Target, META domain-containing protein: MTFLSRLIPLALGATLLSACTTMENPFGGGYPGPPMPGPTGVFFHAVGQEPGWTLDIDPRQMRFSGPYGQGPISQPTPRAINGFAGEIYQTPRLNVNVVHGRCRDGMSGRAYPDKVQVRADNRSFEGCGGPTDVPSAAPPVMSGPLADSHWQVVSVNGRTTPLKGEYRMDFTFDRVSARFGCNSFSGTYALDRDMMSTGPLMSTKMACRDPAASFESQGSAVVTQPARVRFSPGHLTLTNNAGIIELERR

Starting minibinder: MRRRIDEEELLEIAKEALEEGSELIMVDGEGNSMRAKVKAIIYFPSAPNFILVKIVDLKTGKVYYFENLQQLTFSYDEDGIPVLRYITDDDEDQ

Backbone model:
């Protein structure tokens, strides 16, 4: 059973409109281009109703403006995950799932090329969106104080880690990986001044024996909550109410 | 018979496909279909109701990921192959 040929004609029509000299706005029929070209490189815009929300993505940040009690949330723009049906952007506070397919905004009646779902601080929002007239080819900014850094975990809660086993943390510009003697943990992170936060961390599921089991329990408790970061070229500490991890650069 | 699935049902479907090495048909929001195999299921211990499924396109070898976010339906095709399809506006008019 295939629905491809019947569903695609409408999408191809929108694509053809974007290629013509007198092009209709693919995001809303009679609306020429994005509502307002901003002064910046916002390349993707989304909106939702009931409750009302907006999302703007540029190469540096994703900004979500939500309903009552949901203030503006800004997160560094991550490398997109190649989704089967579109793009997935994961950060500690904003997860954005873009699903290519016609989406009609109930308030405006406008047609958009994408369905958009946003999870912001454990709340889910649905709506519509699409590319702006700004090219989306610009990669995210791939920098930060911990970007491309590699660290040996030397103590957890004052306990020196064993010489045997893997006790380490590694950072890219937007992702962290960690091992506390047993399973590996990985996911997104963001650094706001001296506070590090992580998104949901994926892990392996090996059975662990002491001492690795206790190091893993204590180490993962620290990295799954916001932590104060203090670092210098050779030394890094993560501290929060769950404990302290001390690291040395490898 | 097509029905909407939740995260628990997605996990069961993906686990079975991964363990048996069996095929899935994936249909995107534009109606394009792809035959795929599940290569991994990614769990998040701090968000246990959230999974990410890694798949490979059997035609091209290209790797993709997907998550449910209450947007998927499940059915079988005429050959009994499981089909996971993103919900469209037409599905909401039932």

All structures and effects on binding described here were computed, and none was measured experimentally.

In the first design, Asp28Ser and Ala47Phe were predicted to render the binder less sticky toward the target. Ser28 kept the aspartate's contacts with target Phe84 and Ala85. Loop residue Ala47 had rested on target Pro200, whereas Phe47 only grazed target Pro92. The ring may have been too bulky for this loop, but the two edits were not separated. The starting binder remained the parent sequence.

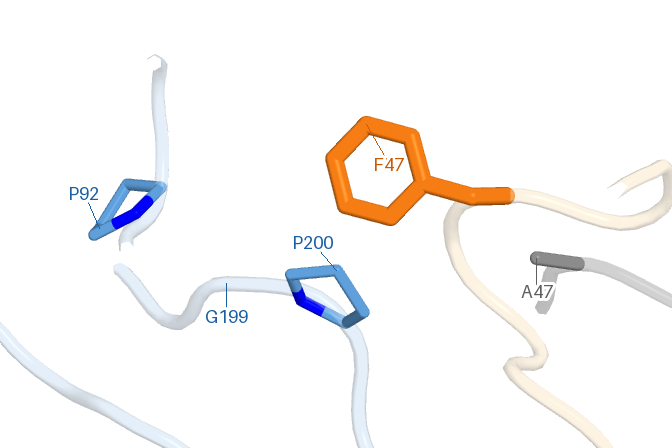
Ala47Phe near target Pro92, Gly199 and Pro200, with the old side chain in gray, the new one in orange and target residues in blue. Dashes in these pictures mark polar contacts in a single prediction; some don't hold up in repeat predictions, and the text doesn't count them.

The Asp89Ala edit spared predicted affinity for the target. In the binder's second helix, Asp89 had only skirted target Arg102, Cys103, Arg104 and Lys115, while Ala89 settled against Arg102. The carboxylate apparently contributed little in this pose despite its basic neighbors. The edit was not retained.

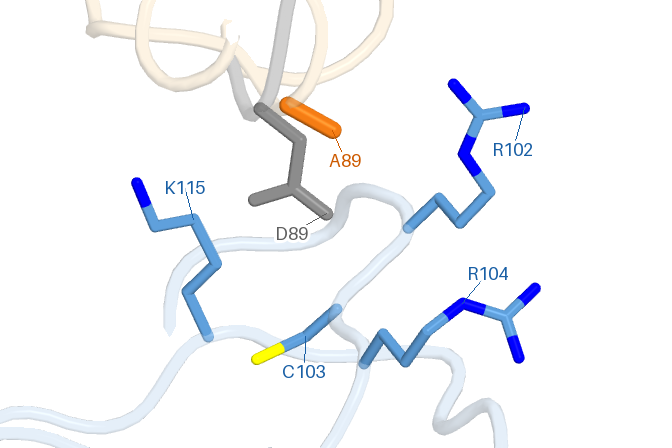
Asp89Ala with target Arg102, Cys103, Arg104 and Lys115.

In the Gln71Ser design, modeled binding was about as strong as in the parent sequence. Shortening this loop side chain removed most of its contact with target Gln117. Binder Glu67 gained a hydrogen bond to target Gln90, which may have offset the loss. The parent sequence was unchanged.

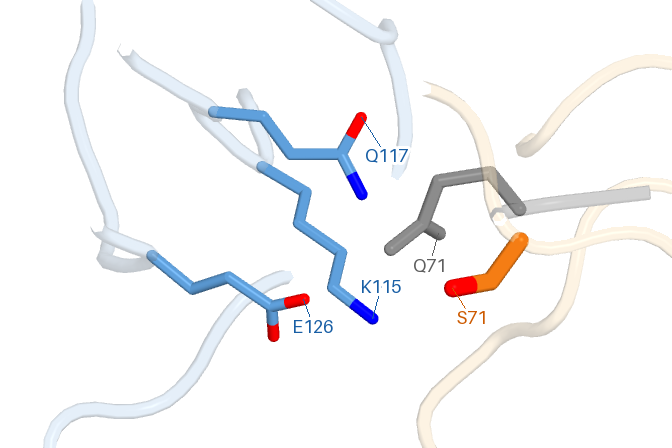
Gln71Ser with target Lys115, Gln117 and Glu126.

Met26Asn was predicted to make the binder far less sticky. Met26, on the first strand, had lain against the ring of target Phe84. The new design could not be placed reliably on the target, so its contacts were unknown, but a short polar amide was probably a poor substitute for a nonpolar side chain beside that ring. Methionine was kept.

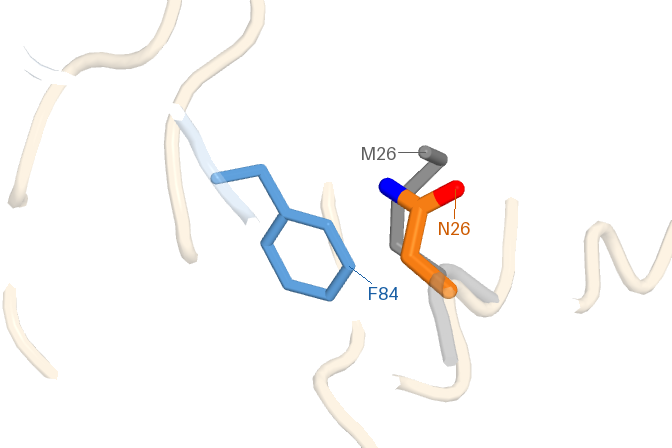
Met26Asn superimposed on the parent pose beside target Phe84.

Together, Asp28Met and Tyr65Met severely compromised predicted affinity. Binder Asp28 had contacted target Phe84 and Ala85. Tyr65, on the binder's fourth strand, had leaned on target Ile81 while its backbone hydrogen-bonded to the backbone of target Asn82 and Phe84. Both edits therefore bore on the same target loop, but no dependable arrangement of the complex emerged, and neither could be blamed individually. Both were discarded.

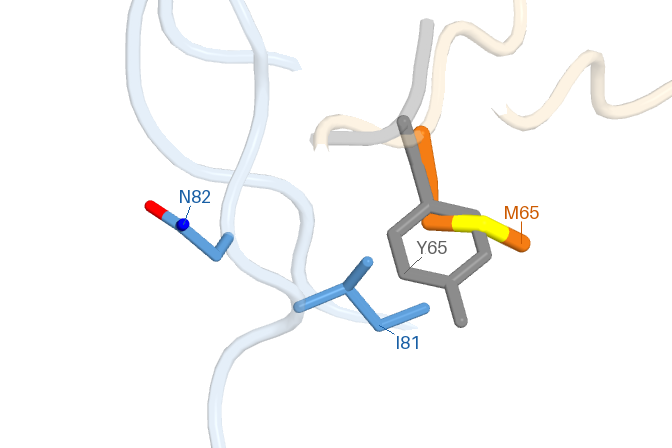
Tyr65Met superimposed on the parent pose beside target Ile81 and Asn82.

With Pro45Asp, computed binding was comparable to that of the parent sequence. The loop proline had only brushed target Leu201 and Ser203, and the aspartate found no lasting partner, consistent with a peripheral position. Elsewhere, binder Phe50 reached target Gln90 and binder Glu67 hydrogen-bonded to target Asn97, but binder Glu92 approached the like-charged target Glu126. Proline was retained.

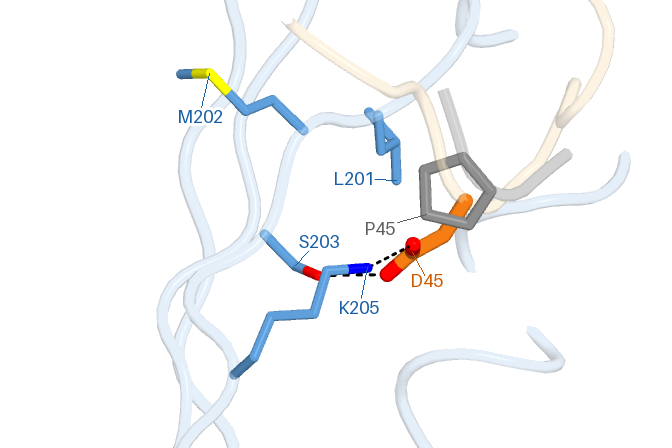
Pro45Asp with target Leu201, Met202, Ser203 and Lys205.

Phe44Tyr and Phe50Arg left the modeled binder neither more nor less sticky. The pose shifted, and loop residue 44 moved from target Pro200, Leu201 and Met202 to a hydrogen bond with target Gln90. Binder Phe50 had lain against target Arg119. Arg50 kept that contact and hydrogen-bonded to target Asn95, but placed positive charges close together. The new hydrogen bonds may have been balanced by this repulsion and the lost nonpolar packing. Neither edit was kept.

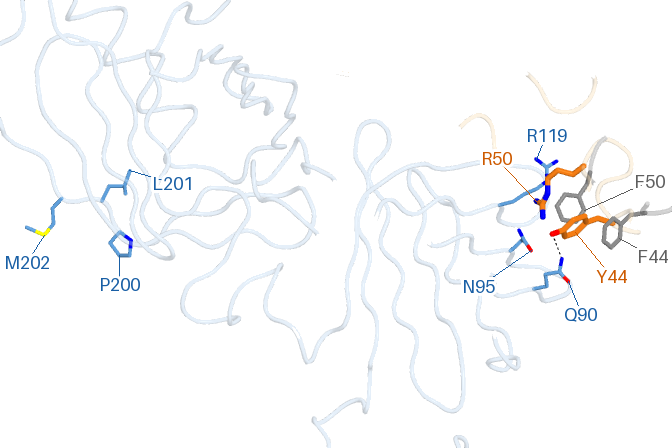
Phe44Tyr and Phe50Arg with target Gln90, Asn95, Arg119 and Pro200 to Met202.

The Glu30Tyr edit left predicted affinity essentially intact. The loop glutamate had contacted target His100, and the larger tyrosine extended that contact to target Gly101. Meanwhile, the backbone of binder Leu69 lost its hydrogen bond to target Gln117, possibly canceling any benefit. The parent sequence stood.

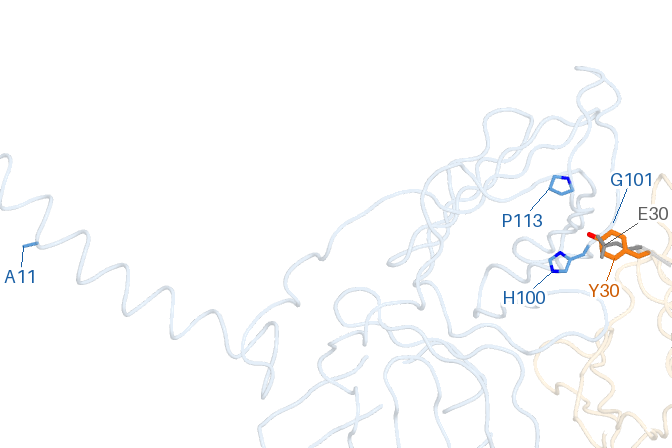
Glu30Tyr with target Ala11, His100, Gly101 and Pro113.

In the Glu67Ser design, predicted binding was stronger than in the parent sequence. Glu67, on the fourth strand, had pressed against target Ile88, whereas serine scarcely reached Ile88 or target Asn97. The binder repositioned: its Glu7 formed a salt bridge with target Arg119, its Phe44 met target Gln90, and its Ser46 met target Pro92. Binder Ile42 left target Met202, and Phe44 left target Pro200 and Leu201. Removing a long, charged side chain from beside a hydrophobic residue plausibly allowed this new fit. The design became the parent sequence.

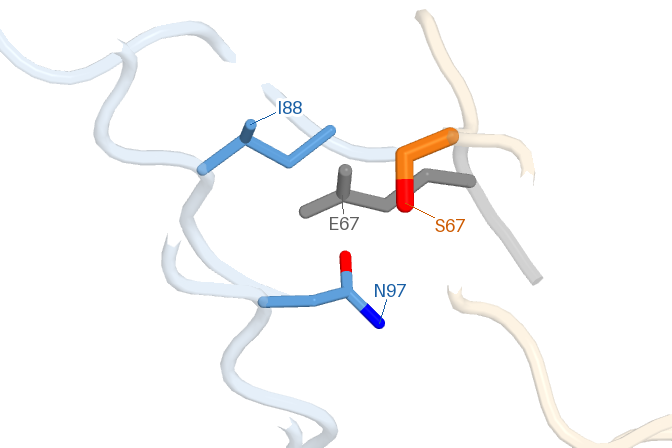
Glu67Ser with target Ile88 and Asn97, the earlier binder superimposed on the new pose.

Ala47Ser and Asp89Ala were predicted to render the binder stickier. Ala47 had made only glancing contacts, but in a newly shifted pose Ser47 hydrogen-bonded to target Asn95 and the backbone of target Thr91 and Pro92. Binder residue 89 gave up contact with target Cys103, a hydrogen bond to the target Arg104 backbone and a salt bridge with target Lys115, resting instead on target Arg102. The serine hydroxyl seemed the likelier source of the gain, although Asp89Ala had been tested alone only in an earlier parent sequence. Both edits were carried forward.

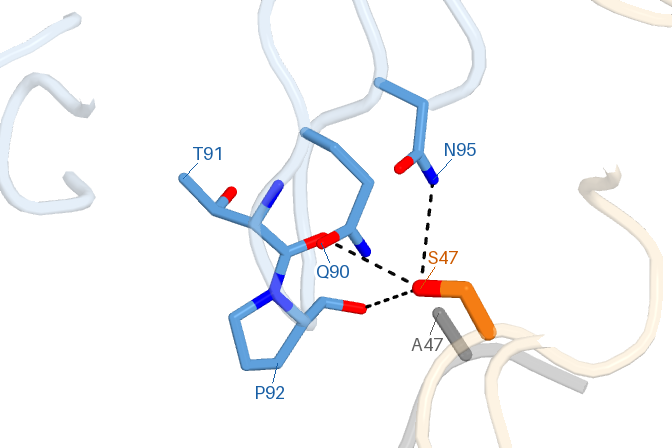
Ala47Ser with target Gln90, Thr91, Pro92 and Asn95.

The Phe44Leu edit compromised computed affinity. Leucine still contacted target Gln90, but the binder moved, its Ser47 lost the hydrogen bond to the target Thr91 backbone, and its Leu69 no longer lay against target Asn97 and Gln117. An aromatic ring at position 44 may have helped hold the pose, which would also fit the earlier tolerance of tyrosine. Phenylalanine was kept.

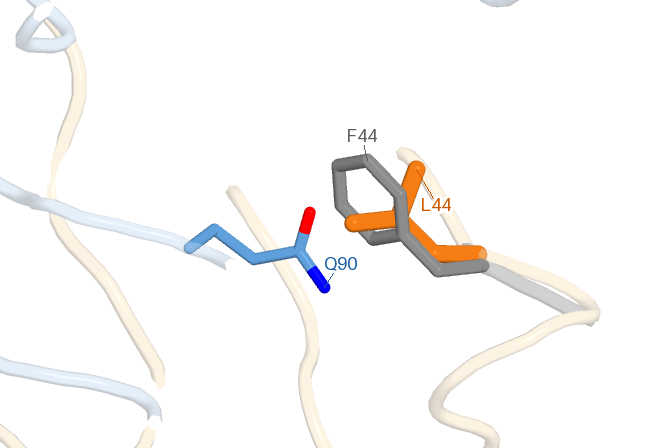
Phe44Leu with target Gln90, the earlier binder superimposed on the new pose.

In the Tyr86Ala design, modeled binding was stronger than in the parent sequence. Tyr86, on the sixth strand, had covered target Phe84, Ala85 and Val99, which alanine hardly reached. As the pose adjusted, binder Phe66 and Gln70 closed onto Phe84 and binder Gln71 met target Gln117, although binder Met34 left Phe84 and binder Ser67 lost a hydrogen bond to target Asn97. The large tyrosine may have held its neighbors away from the target despite making contacts of its own. This design became the parent sequence.

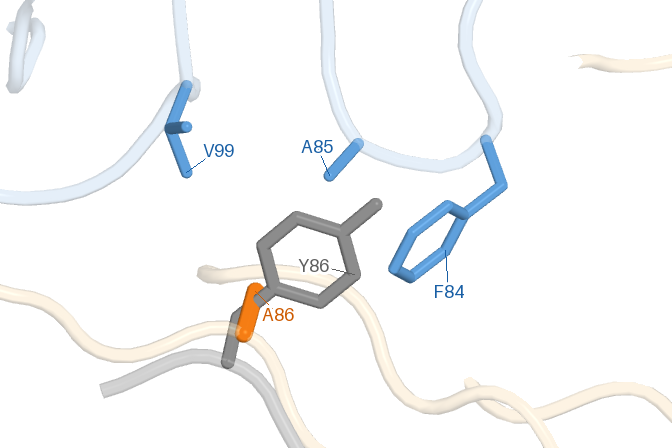
Tyr86Ala with target Phe84, Ala85 and Val99.

Met26Leu and Ser75Glu made the binder no more or less sticky in the prediction. Leucine took over the methionine's contact with target Phe84, and position 75, on the fifth strand, had no persistent target contact in either form. Set beside the asparagine result, this suggested that position 26 needed a nonpolar side chain rather than methionine specifically. Neither edit was adopted.

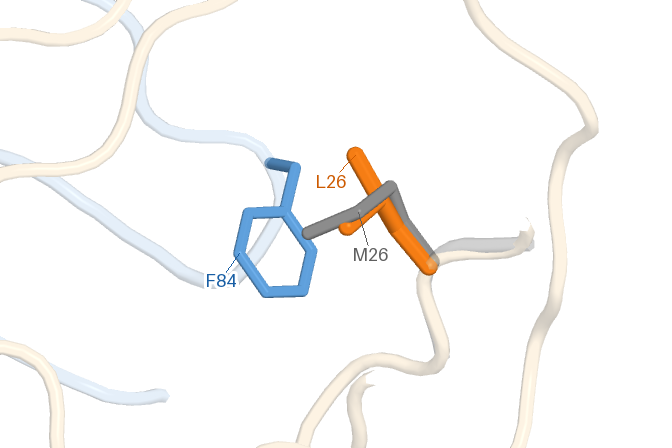
Met26Leu with target Phe84.

The Tyr64Leu edit preserved predicted affinity. On the fourth strand, leucine lay along target Asn82, Gly83 and Phe84 just as tyrosine had. A sizable nonpolar surface therefore appeared sufficient, with no evident need for the ring or its hydroxyl. The parent sequence kept tyrosine.

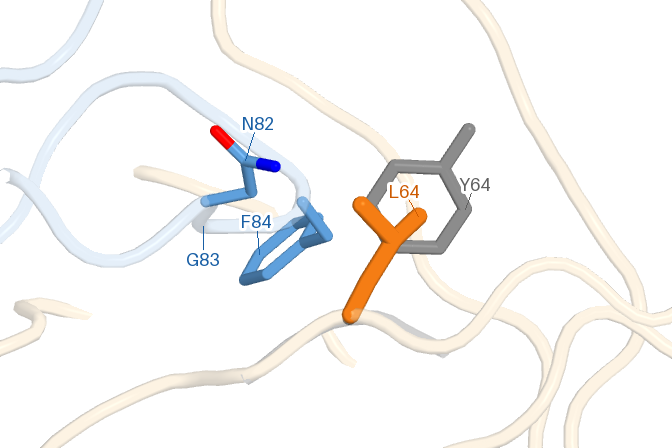
Tyr64Leu with target Asn82, Gly83 and Phe84.

With Ile87Glu, binding was expected to be about as strong as in the parent sequence. The loop isoleucine had only grazed target Lys115, and glutamate stayed at the fringe of target Val99 and Lys115. No salt bridge formed, which may explain why an acid near this lysine brought no advantage. The edit was dropped.

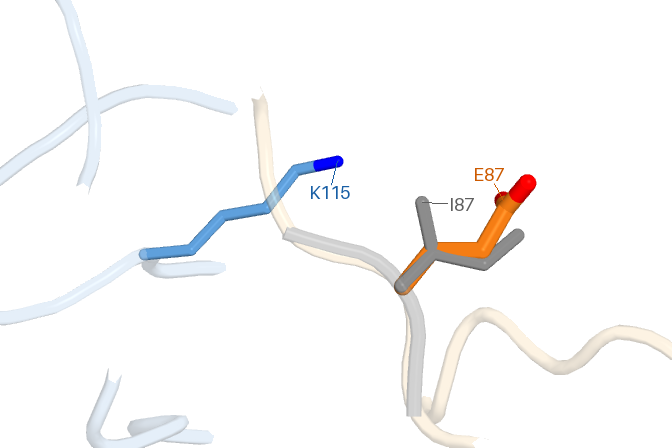
Ile87Glu with target Lys115.

Leu69Gln was predicted to leave the binder less sticky. The loop leucine had spanned target Asn95, Asn97, Gln117 and Arg119, whereas glutamine retained only Arg119. In the shifted pose, binder Asp28, Glu30 and Phe44 lost contact with target Phe84, His100 and Gln90, respectively, although binder Arg4 gained a salt bridge with target Glu126. These target strands were polar, yet they apparently favored a branched hydrocarbon lying across their side chains over another amide. Leucine was retained.

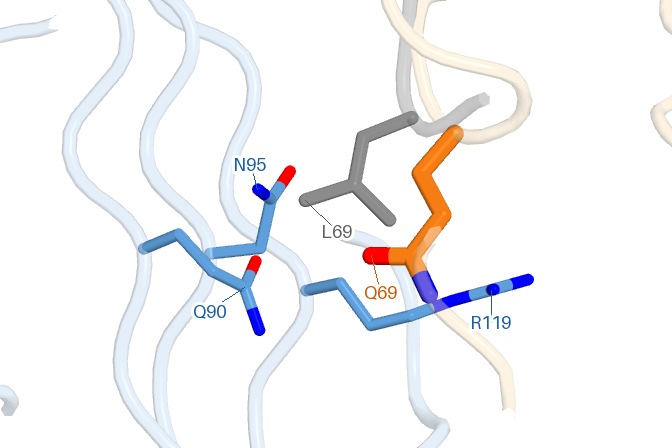
Leu69Gln with target Gln90, Asn95 and Arg119, the earlier binder superimposed on the new pose.

The best design overall combined Ala47Ser, Glu67Ser, Tyr86Ala and Asp89Ala. It was predicted to bind far better than the starting binder, and its interface was modeled with confidence.

Final sequence: MRRRIDEEELLEIAKEALEEGSELIMVDGEGNSMRAKVKAIIYFPSSPNFILVKIVDLKTGKVYYFSNLQQLTFSYDEDGIPVLRAITADDEDQ

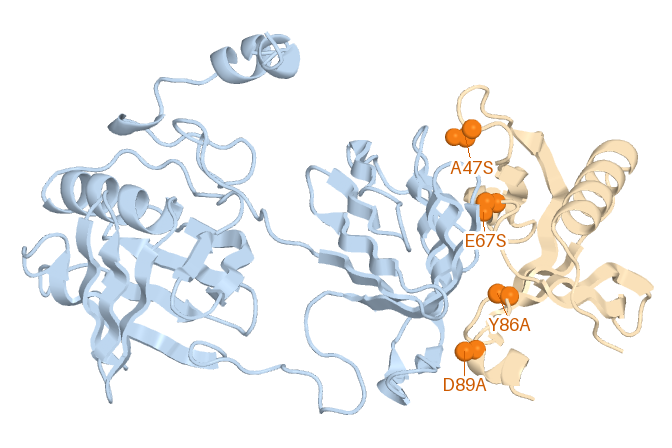
The final complex, with the target in pale blue, the binder in pale orange and side chains that differ from the start as orange spheres.

The predictions favored a binder that surrounded target Phe84, using positions 26, 28, 64, 66 and 70, while the backbone of binder Tyr65 paired with the same target loop. Nonpolar bulk suited this site, with methionine or leucine at 26 and tyrosine or leucine at 64. On the neighboring target strands and loop, the models preferred leucine at binder position 69, an aromatic ring at 44 and probably a small hydrogen-bonding residue at 47. Binder Glu7, Asp90 and Glu92 supplied acidic partners for target Arg119, Arg102 and Lys115, respectively, although none was tested by an edit.

Small side chains were favored at binder positions 67 and 86, apparently because they let the surrounding surface settle onto the target. The predictions argued against asparagine at 26, glutamine at 69 and leucine at 44, and against the pairs Asp28Ser with Ala47Phe and Asp28Met with Tyr65Met. Acids added at the margins, at binder positions 45, 75 and 87, brought no predicted gain.